# A nanobody against a TetR family regulator from Prolixibacter

The surface this nanobody covers is almost entirely helical, a mix of aliphatic and aromatic side chains with lysines and glutamates among them. It belongs to a TetR family transcriptional regulator from Prolixibacter, possibly just one domain of that protein. The structures and the changes in binding described here all come from computation, and no measurement has confirmed them.

Target sequence: MYTERQLEIIHTGIKLIAEKGLQGLTIKNLSNAIGISEPAIYRHYKNKKEILVNIIDFFSKSTELKITEIAKSDSPSFDKLRLAFEFQFSRLQKNPALISVISSEEIYHGEDYLKEKIRDITLLVAGQLEAIVKEGQAKNEIRDDLPSSQITIIIMGAMRMMMMKWQLFDQKINLVEEGVKILENVLMLISKKEC

Starting nanobody: QVQLQESGGGTVQPGGSLKLSCSAAPEISTIIFPMGWFRQAPGQEREFVAGIDLYSGRAYYADSVKGRFTISRDNAMNAVYLQMNSVKAEDTAVYYCAAQVLPGDVRLEENYNYWGQGTQVTVSS

This is the structural model for those sequences.
């Protein structure tokens, strides 16, 4: 799936973003950090945008596979939602540079290709989460008087606000701990009404 | 450069205990997902021992070690540990640490992208 060289470029790219910001992600800086020629990097990626897309794709694929694994389990729907979000928050907290790559529209500057990529990933994640919500409604775990699509938007909105708060406070908030607290309250609000 | 580093191997008496450690180099820690331990005795194929999902902490074990070995991770998710209790002669092997970059079956050797150089564990009276 991924070659050793592709993985090396991905993790070095993330490190450069963490150390120098998105401006530091260049073919030249990758060449220097890895210790290979610029032509060797160009064999994989034509420019910074392709490298960013590949970093996004790598983590999006990892997320998709993890949520699929969780969704296939026999766990209650709330446990599935909790595990999916603990995974995402833990990964972001361990790799803060990822939030700069994933969520900043300013970084993409209106590039149609990048916007389409982010939209597609958002729809994929929403669809996976909505499947868990629908399952929870069918099992009488999640309230069924609201559309699954709207419950999903509410969940994702709360999670996005936590990531934004985390960034605004210079990542000093414990994202996993605080994010799980907010999620538990959201789960309480969407539970089947016999609390 | 070494990307996974095992430590803690050595000689232990039957019924004793030993703790193995494995640390991931900072370069790969951002992309690794599950980590696991495999072992290879002389003349045998390398076999799965234990695995752990770094983000959830969920652990998986080979039947031969269930109840005796415990896999865990550090809080920074850069290292994993294998606590080996009630060791037996058949636990004698070189133990390899390994890591995946995408989620897959933790028992399948082919799903692992990074491998340590191995550490010897010898169970002898």
């Amino acid at each position: 799936m991924y070659t050793e060289r592709q993985l090396e470029i991905i993790h070095t790219g993330i490190k450069l973003i963490a150390e120098k910001g998105l401006q530091g992600l260049t073919i030249k800086n990758l060449s220097n950090a890895i210790g290979i020629s610029e032509p060797a990097i160009y064999r994989h990626y034509k420019n910074k945008k392709e490298i960013l897309v590949n970093i996004i794709d790598f983590f999006s694929k990892s997320t998709e596979l993890k949520i699929t694994e969780i969704a296939k389990s026999d766990s209650p729907s709330f446990d599935k939602l909790r595990l999916a979000f603990e995974f995402q928050f833990s990964r972001l907290q361990k790799n803060p540079a990822l939030i700069s790559v994933i969520s900043s529209e300013e970084i993409y500057h209106g590039e149609d290709y990048l916007k389409e990529k982010i939209r597609d990933i958002t729809l994929l994640v929403a669809g996976q989460l909505e499947a868990i919500v629908k399952e929870g409604q069918a099992k009488n775990e999640i309230r069924d008087d609201l559309p699954s699509s709207q419950i999903t938007i509410i969940i994702m909105g709360a999670m996005r606000m936590m990531m934004m708060k985390w960034q605004l406070f210079d990542q000093k908030i414990n994202l996993v701990e605080e994010g799980v607290k907010i999620l538990e309250n959201v789960l309480m609000l969407i539970s089947k009404k016999e609390c | 450069q070494v990307q996974l580093q095992e430590s803690g191997g050595g000689t232990v008496q039957p019924g004793g205990s030993l703790k193995l450690s494995c640390s991931a180099a900072p370069e790969i820690s951002t992309i690794i997902f599950p980590m696991g331990w495999f072992r290879q005795a002389p003349g045998q194929e390398r076999e799965f021992v234990a695995g752990i999902d770094l983000y959830s902490g969920r652990a998986y074990y080979a039947d031969s070690v269930k109840g005796r070995f415990t896999i865990s991770r550090d809080n920074a998710m850069n290292a994993v540990y294998l606590q080996m209790n009630s060791v037996k002669a058949e636990d004698t092997a070189v133990y390899y640490c390994a890591a995946q970059v995408l989620p897959g079956d933790v028992r399948l050797e082919e799903n692992y992208n990074y491998w340590g150089q191995g550490t010897q564990v010898t169970v002898s009276s």

Residues are numbered sequentially along each chain, with no antibody numbering scheme. In the starting model, the binder's CDR1 runs from the target's L7 and H11 across to K66, K94 and N95. CDR2 meets K66 and the helix bearing F87, while CDR3 covers L7 and the stretch from F58 to K66. Each design is compared with the parent sequence, meaning the best one so far.

## CDR1 and CDR2 near K94 and N95

T30F, in CDR1, lowers predicted affinity sharply relative to the parent sequence. The binder's T30 rests against N95, in a target loop, and with phenylalanine there the model cannot place the nanobody reliably. A small, branched side chain has become a large ring, so the likely trouble is a lack of room. T30 stays.

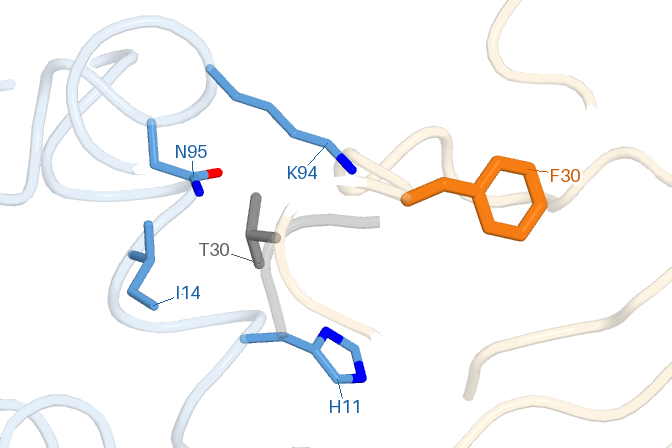
T30F laid onto the earlier pose near H11, I14, K94 and N95, with the old side chain gray, the new one orange and the target's residues blue. Throughout, dashed lines are the polar contacts of just the one model drawn; a bond that most other predictions lack is treated as absent in the text.

With Y55F in CDR2, the binder is expected to hold the target far more loosely. Y55 lies against the target's F87, S90, R91 and K94, and the variant has no dependable pose. Only the hydroxyl is removed, which suggests that it suits these partly polar surroundings. No hydrogen bond is assigned to it, however, so the contacts do not explain so large a loss. The tyrosine is kept.

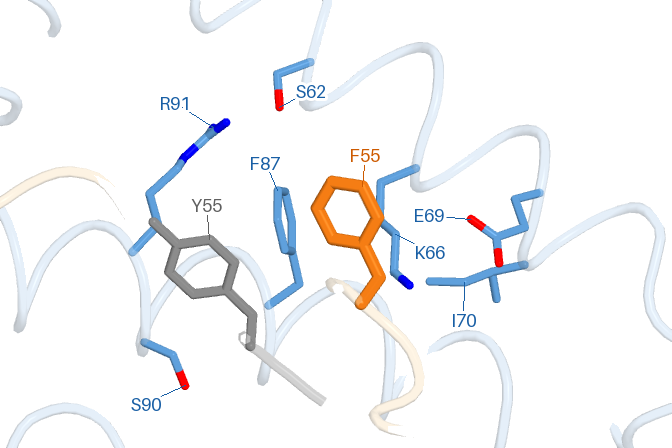
Y55F laid onto the earlier pose, with the target's K66, F87, S90 and R91 among the residues drawn.

## The surface around L7 and F58

In silico, affinity declines steeply with L102S in CDR3. The leucine nestles among the target's Y2, F58, K61 and S62, and the serine variant finds no convincing docking position. Serine is short and polar, and presumably cannot cover the aromatic rings and the lysine's aliphatic stem as leucine does. The mutation is dropped.

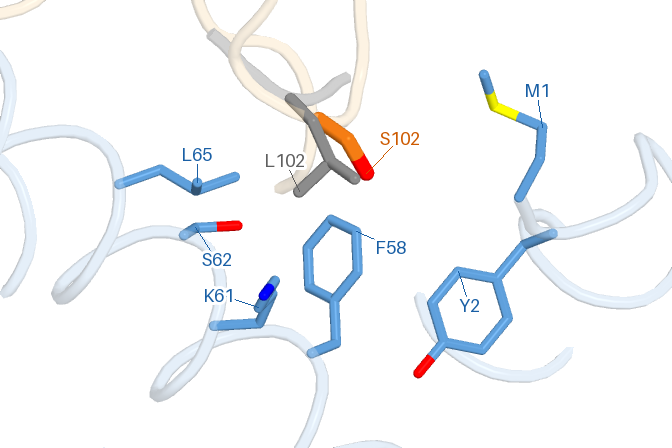
L102S beside the target's Y2, F58, K61, S62 and L65.

In the I31V variant, predicted recognition of the target is much poorer. I31, in CDR1, touches the target's L7, H11 and F58, and with valine the placement of the binder becomes uncertain. The two side chains differ by a single methylene group, so I infer that isoleucine's full reach is needed on this hydrophobic patch. The parent sequence is unchanged.

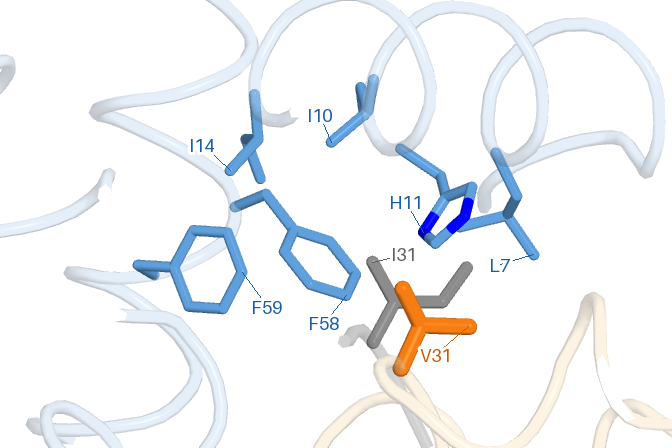
I31V among the target's L7, I10, H11, I14, F58 and F59.

For Y114W in CDR3, computed affinity is greatly diminished. Y114 only grazes the target's L7 and H11, yet the tryptophan variant has no trustworthy pose. Such light contact does not account for the result. The tyrosine may help support the loop in a way that a different side chain does not, and it is retained.

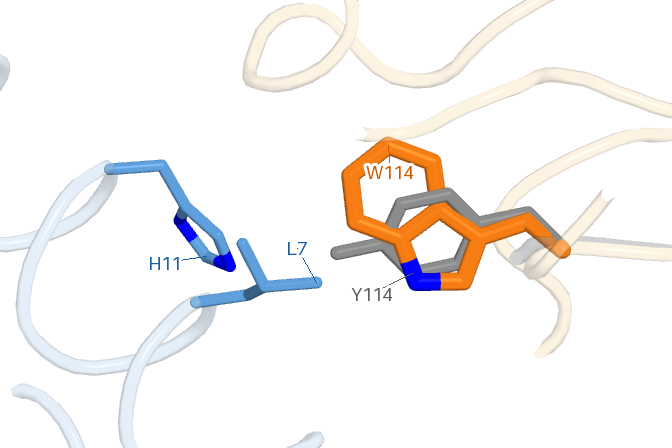
Y114W laid onto the earlier pose beside the target's L7 and H11.

## Along CDR1 and the middle of CDR3

Once P34K is introduced in CDR1, the binder is predicted to bind much more tightly. The proline makes no consistent contact with the target, whereas the lysine forms a salt bridge with E69. A long, positive side chain suits this helical glutamate, and the new pairing is the likeliest source of the gain, though removing proline may also relax the backbone. The P34K design becomes the parent sequence.

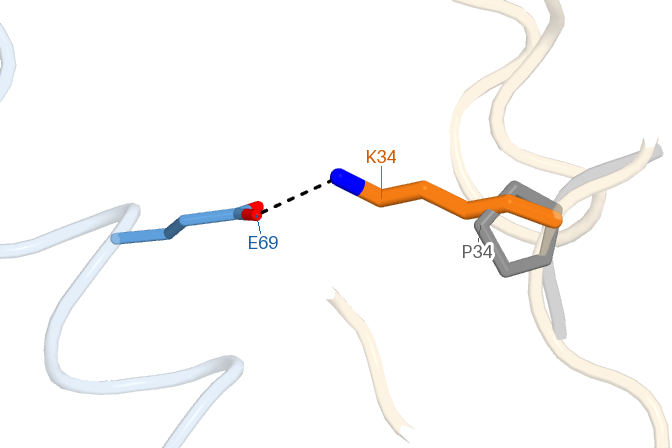
P34K and the target's E69.

The modelled affinity of S29F, also in CDR1, is about on par with the parent sequence. Position 29 keeps its backbone hydrogen bond to the target's K94, and the new ring leans against that lysine. The binder's I32 gains a backbone hydrogen bond to K94 as well. Meanwhile, the backbone bonds from E27 to the target's H11 and from framework M77 to K94 disappear, as does I31's contact with the target's L7. Gains and losses seem to cancel, and S29 stays.

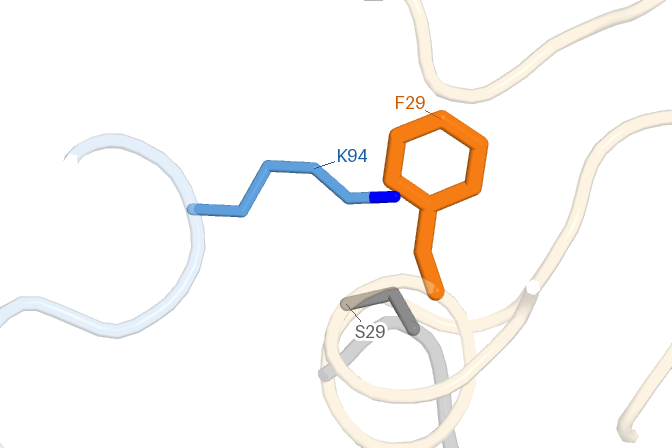
S29F next to the target's K94.

With L102W in CDR3, predicted recognition is far poorer. In the current parent sequence the leucine touches the target's L65 along with Y2, F58, K61 and S62, and tryptophan leaves the binder without a credible pose. Since serine also fares badly here, the site appears to call for a hydrophobic side chain of about leucine's size and shape. L102 is kept.

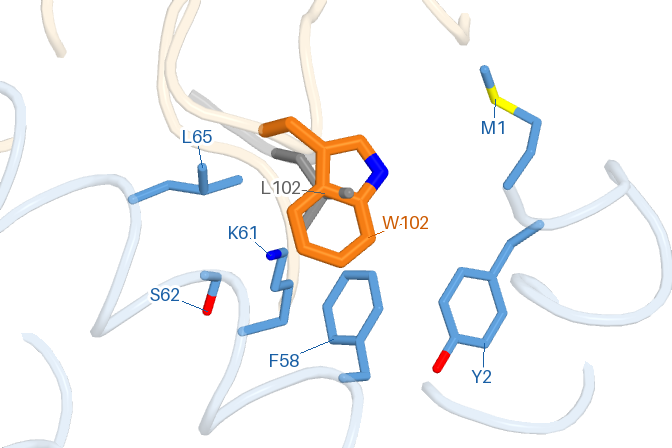
L102W with the target's Y2, F58, K61, S62 and L65.

F33D, in CDR1, improves predicted affinity by a wide margin. The phenylalanine lies against the target's S62, K66 and F87, and the aspartate trades that packing for a salt bridge with K66. The binder's D33 and K34 now face the target's K66 and E69 in complementary fashion. Each also sits near a like charge, D33 near E69 and K34 near K66, but the attractions apparently prevail. F33D is tested only with K34 present, so its benefit may depend on that neighbour. F33D+P34K is now the parent sequence.

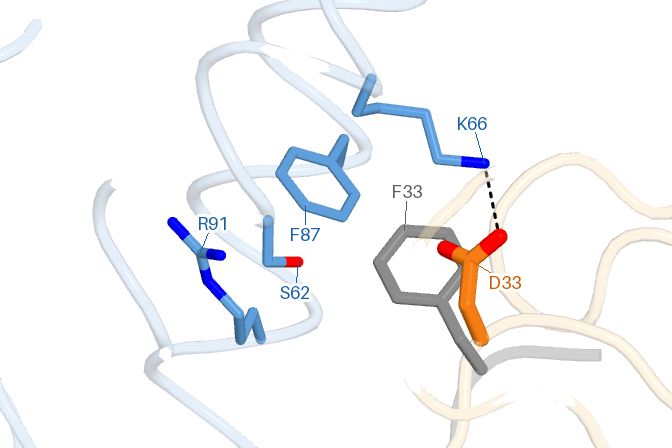
F33D with the target's S62, K66, F87 and R91.

Carrying E27F in CDR1, the binder is expected to bind more loosely. Both glutamate and phenylalanine touch the target's H11 and make a backbone hydrogen bond to it, so the ring gains no new partner. Farther off, the binder's L102 loses contact with the target's K61. That could reflect a small shift in seating, but the local contacts offer no clear cause. E27 remains.

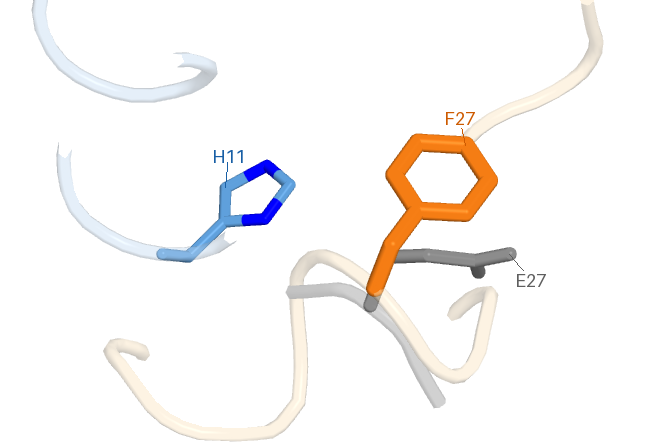
E27F beside the target's H11.

In silico, P103Q in CDR3 causes a large fall in affinity. The proline fits against the target's S62, L65 and K66, while the glutamine makes no lasting contact. The like-charge approaches of the binder's D33 to E69 and K34 to K66 also vanish, with no net benefit. Proline's compact ring probably both matches this helix surface and holds the loop in shape, which a flexible polar side chain would do poorly. The mutation is set aside.

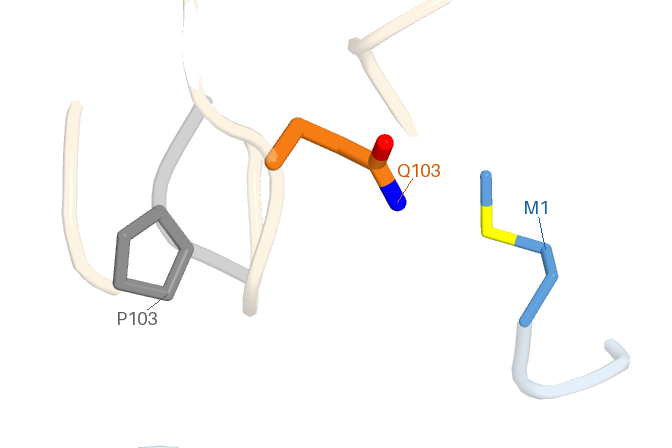
P103Q, with the old binder laid onto the new pose and the target's M1 drawn.

## CDR1 at the N95 loop

In the T30N variant, predicted recognition is essentially intact. In this parent sequence T30 touches the target's N95 and makes a backbone hydrogen bond to it, and asparagine preserves both interactions. A polar side chain of similar size seems to serve equally well, but with no advantage it is not carried forward.

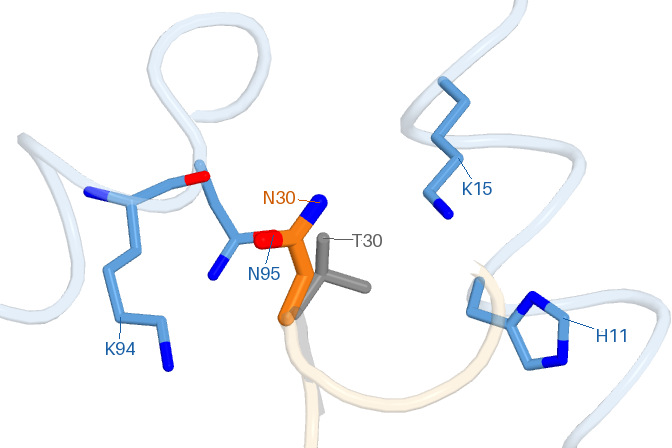
T30N near the target's H11, K15, K94 and N95.

With T30A, computed affinity is likewise retained. Alanine gives up the hydrogen bond and close contact with the target's N95, and merely brushes I14, F59 and N95. Those lost interactions therefore seem to contribute little. Taken with the phenylalanine result on the starting design, this suggests that position 30 mainly needs to stay small. The parent sequence keeps threonine.

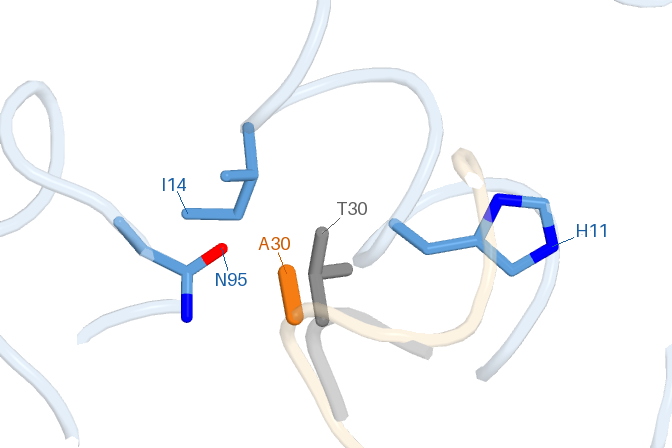
T30A near the target's H11, I14 and N95.

## CDR3 and CDR2 against the helices

Once Y114E is placed in CDR3, the binder is predicted to bind less tightly. The tyrosine's glancing contact with the target's L7 and H11 gives way to a glutamate close to the target's E4. CDR1 also adjusts: T30 gains a hydrogen bond to N95, D33 settles against K66, and I31 picks up F59 but loses H11. Repulsion from E4 is a plausible cost, although the loss with uncharged tryptophan suggests that tyrosine itself matters here. Y114 stays.

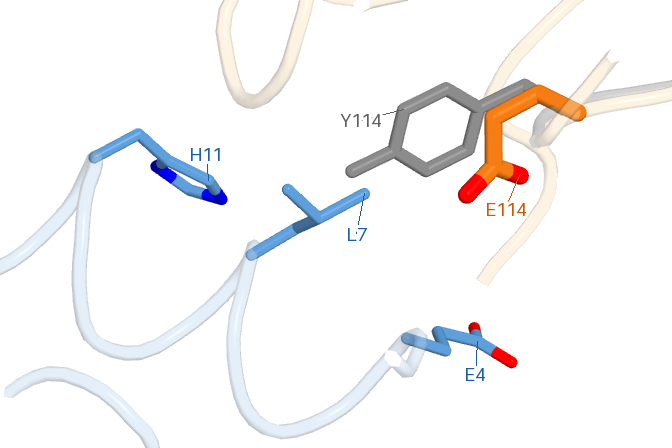
Y114E with the target's E4, L7 and H11.

The modelled affinity of P103Y, in CDR3, drops far below that of the parent sequence. Tyrosine keeps proline's contacts with the target's L65 and K66 and reaches F87, but leaves S62. The neighbouring binder residue L102 loses K61 and L65, and D33 no longer lies close to E69. As with glutamine, a longer side chain without proline's backbone constraint seems to unsettle the loop's fit. P103 is retained.

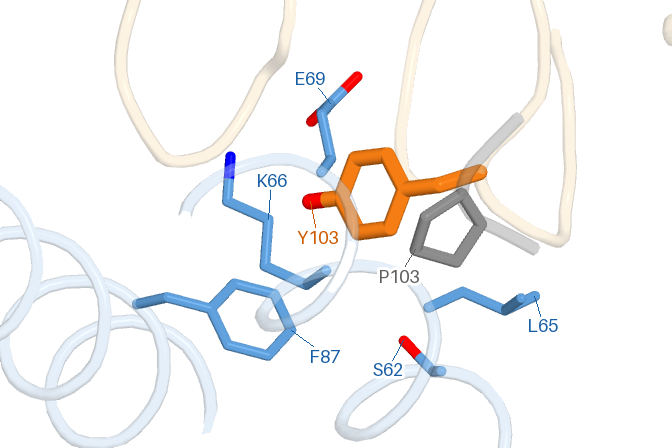
P103Y against the target's S62, L65, K66, E69 and F87.

In the Y55N variant, predicted recognition is much weaker. The CDR2 tyrosine covers the target's F87, S90 and R91 in this parent sequence, and with asparagine no reliable pose emerges. Phenylalanine offers the ring without polarity and asparagine offers polarity without the ring, so the position seems to need both. The mutation is not kept.

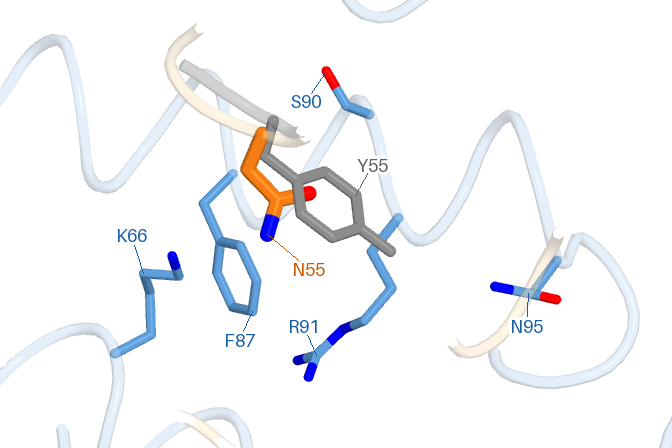
Y55N laid onto the earlier pose near the target's K66, F87, S90, R91 and N95.

## The interface as a whole

The best design is F33D+P34K, which has a confidently modelled interface and is predicted to bind far better than the starting nanobody.

Final sequence: QVQLQESGGGTVQPGGSLKLSCSAAPEISTIIDKMGWFRQAPGQEREFVAGIDLYSGRAYYADSVKGRFTISRDNAMNAVYLQMNSVKAEDTAVYYCAAQVLPGDVRLEENYNYWGQGTQVTVSS

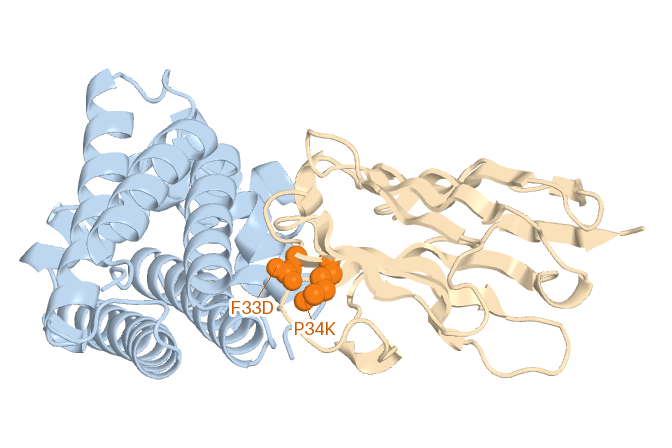
The whole final complex, with the target pale blue, the binder pale orange and the side chains changed by F33D+P34K as orange spheres.

The predictions favor complementary charges opposite the target's K66 and E69, with K34 pairing with E69, and D33 joining the binder's D53 at K66. Around these they favor closely fitted packing: isoleucine at binder position 31 against L7, H11 and F58, leucine at 102 among Y2, F58 and K61 to L65, proline at 103 against S62, L65 and K66, and tyrosine at 55 over F87, S90 and R91. The binder's V101 and N113 also touch L7, and M77 holds K94, but these positions are untested.

There is latitude at binder position 29, which accepts serine or phenylalanine, and at 30, provided the side chain stays small. The predictions argue against bulky rings at 30, 102 and 103, shorter side chains at 31 and 102, and replacing E27 with phenylalanine. They also favor keeping P103 and the tyrosines at 55 and 114, and avoiding an acidic residue beside the target's E4.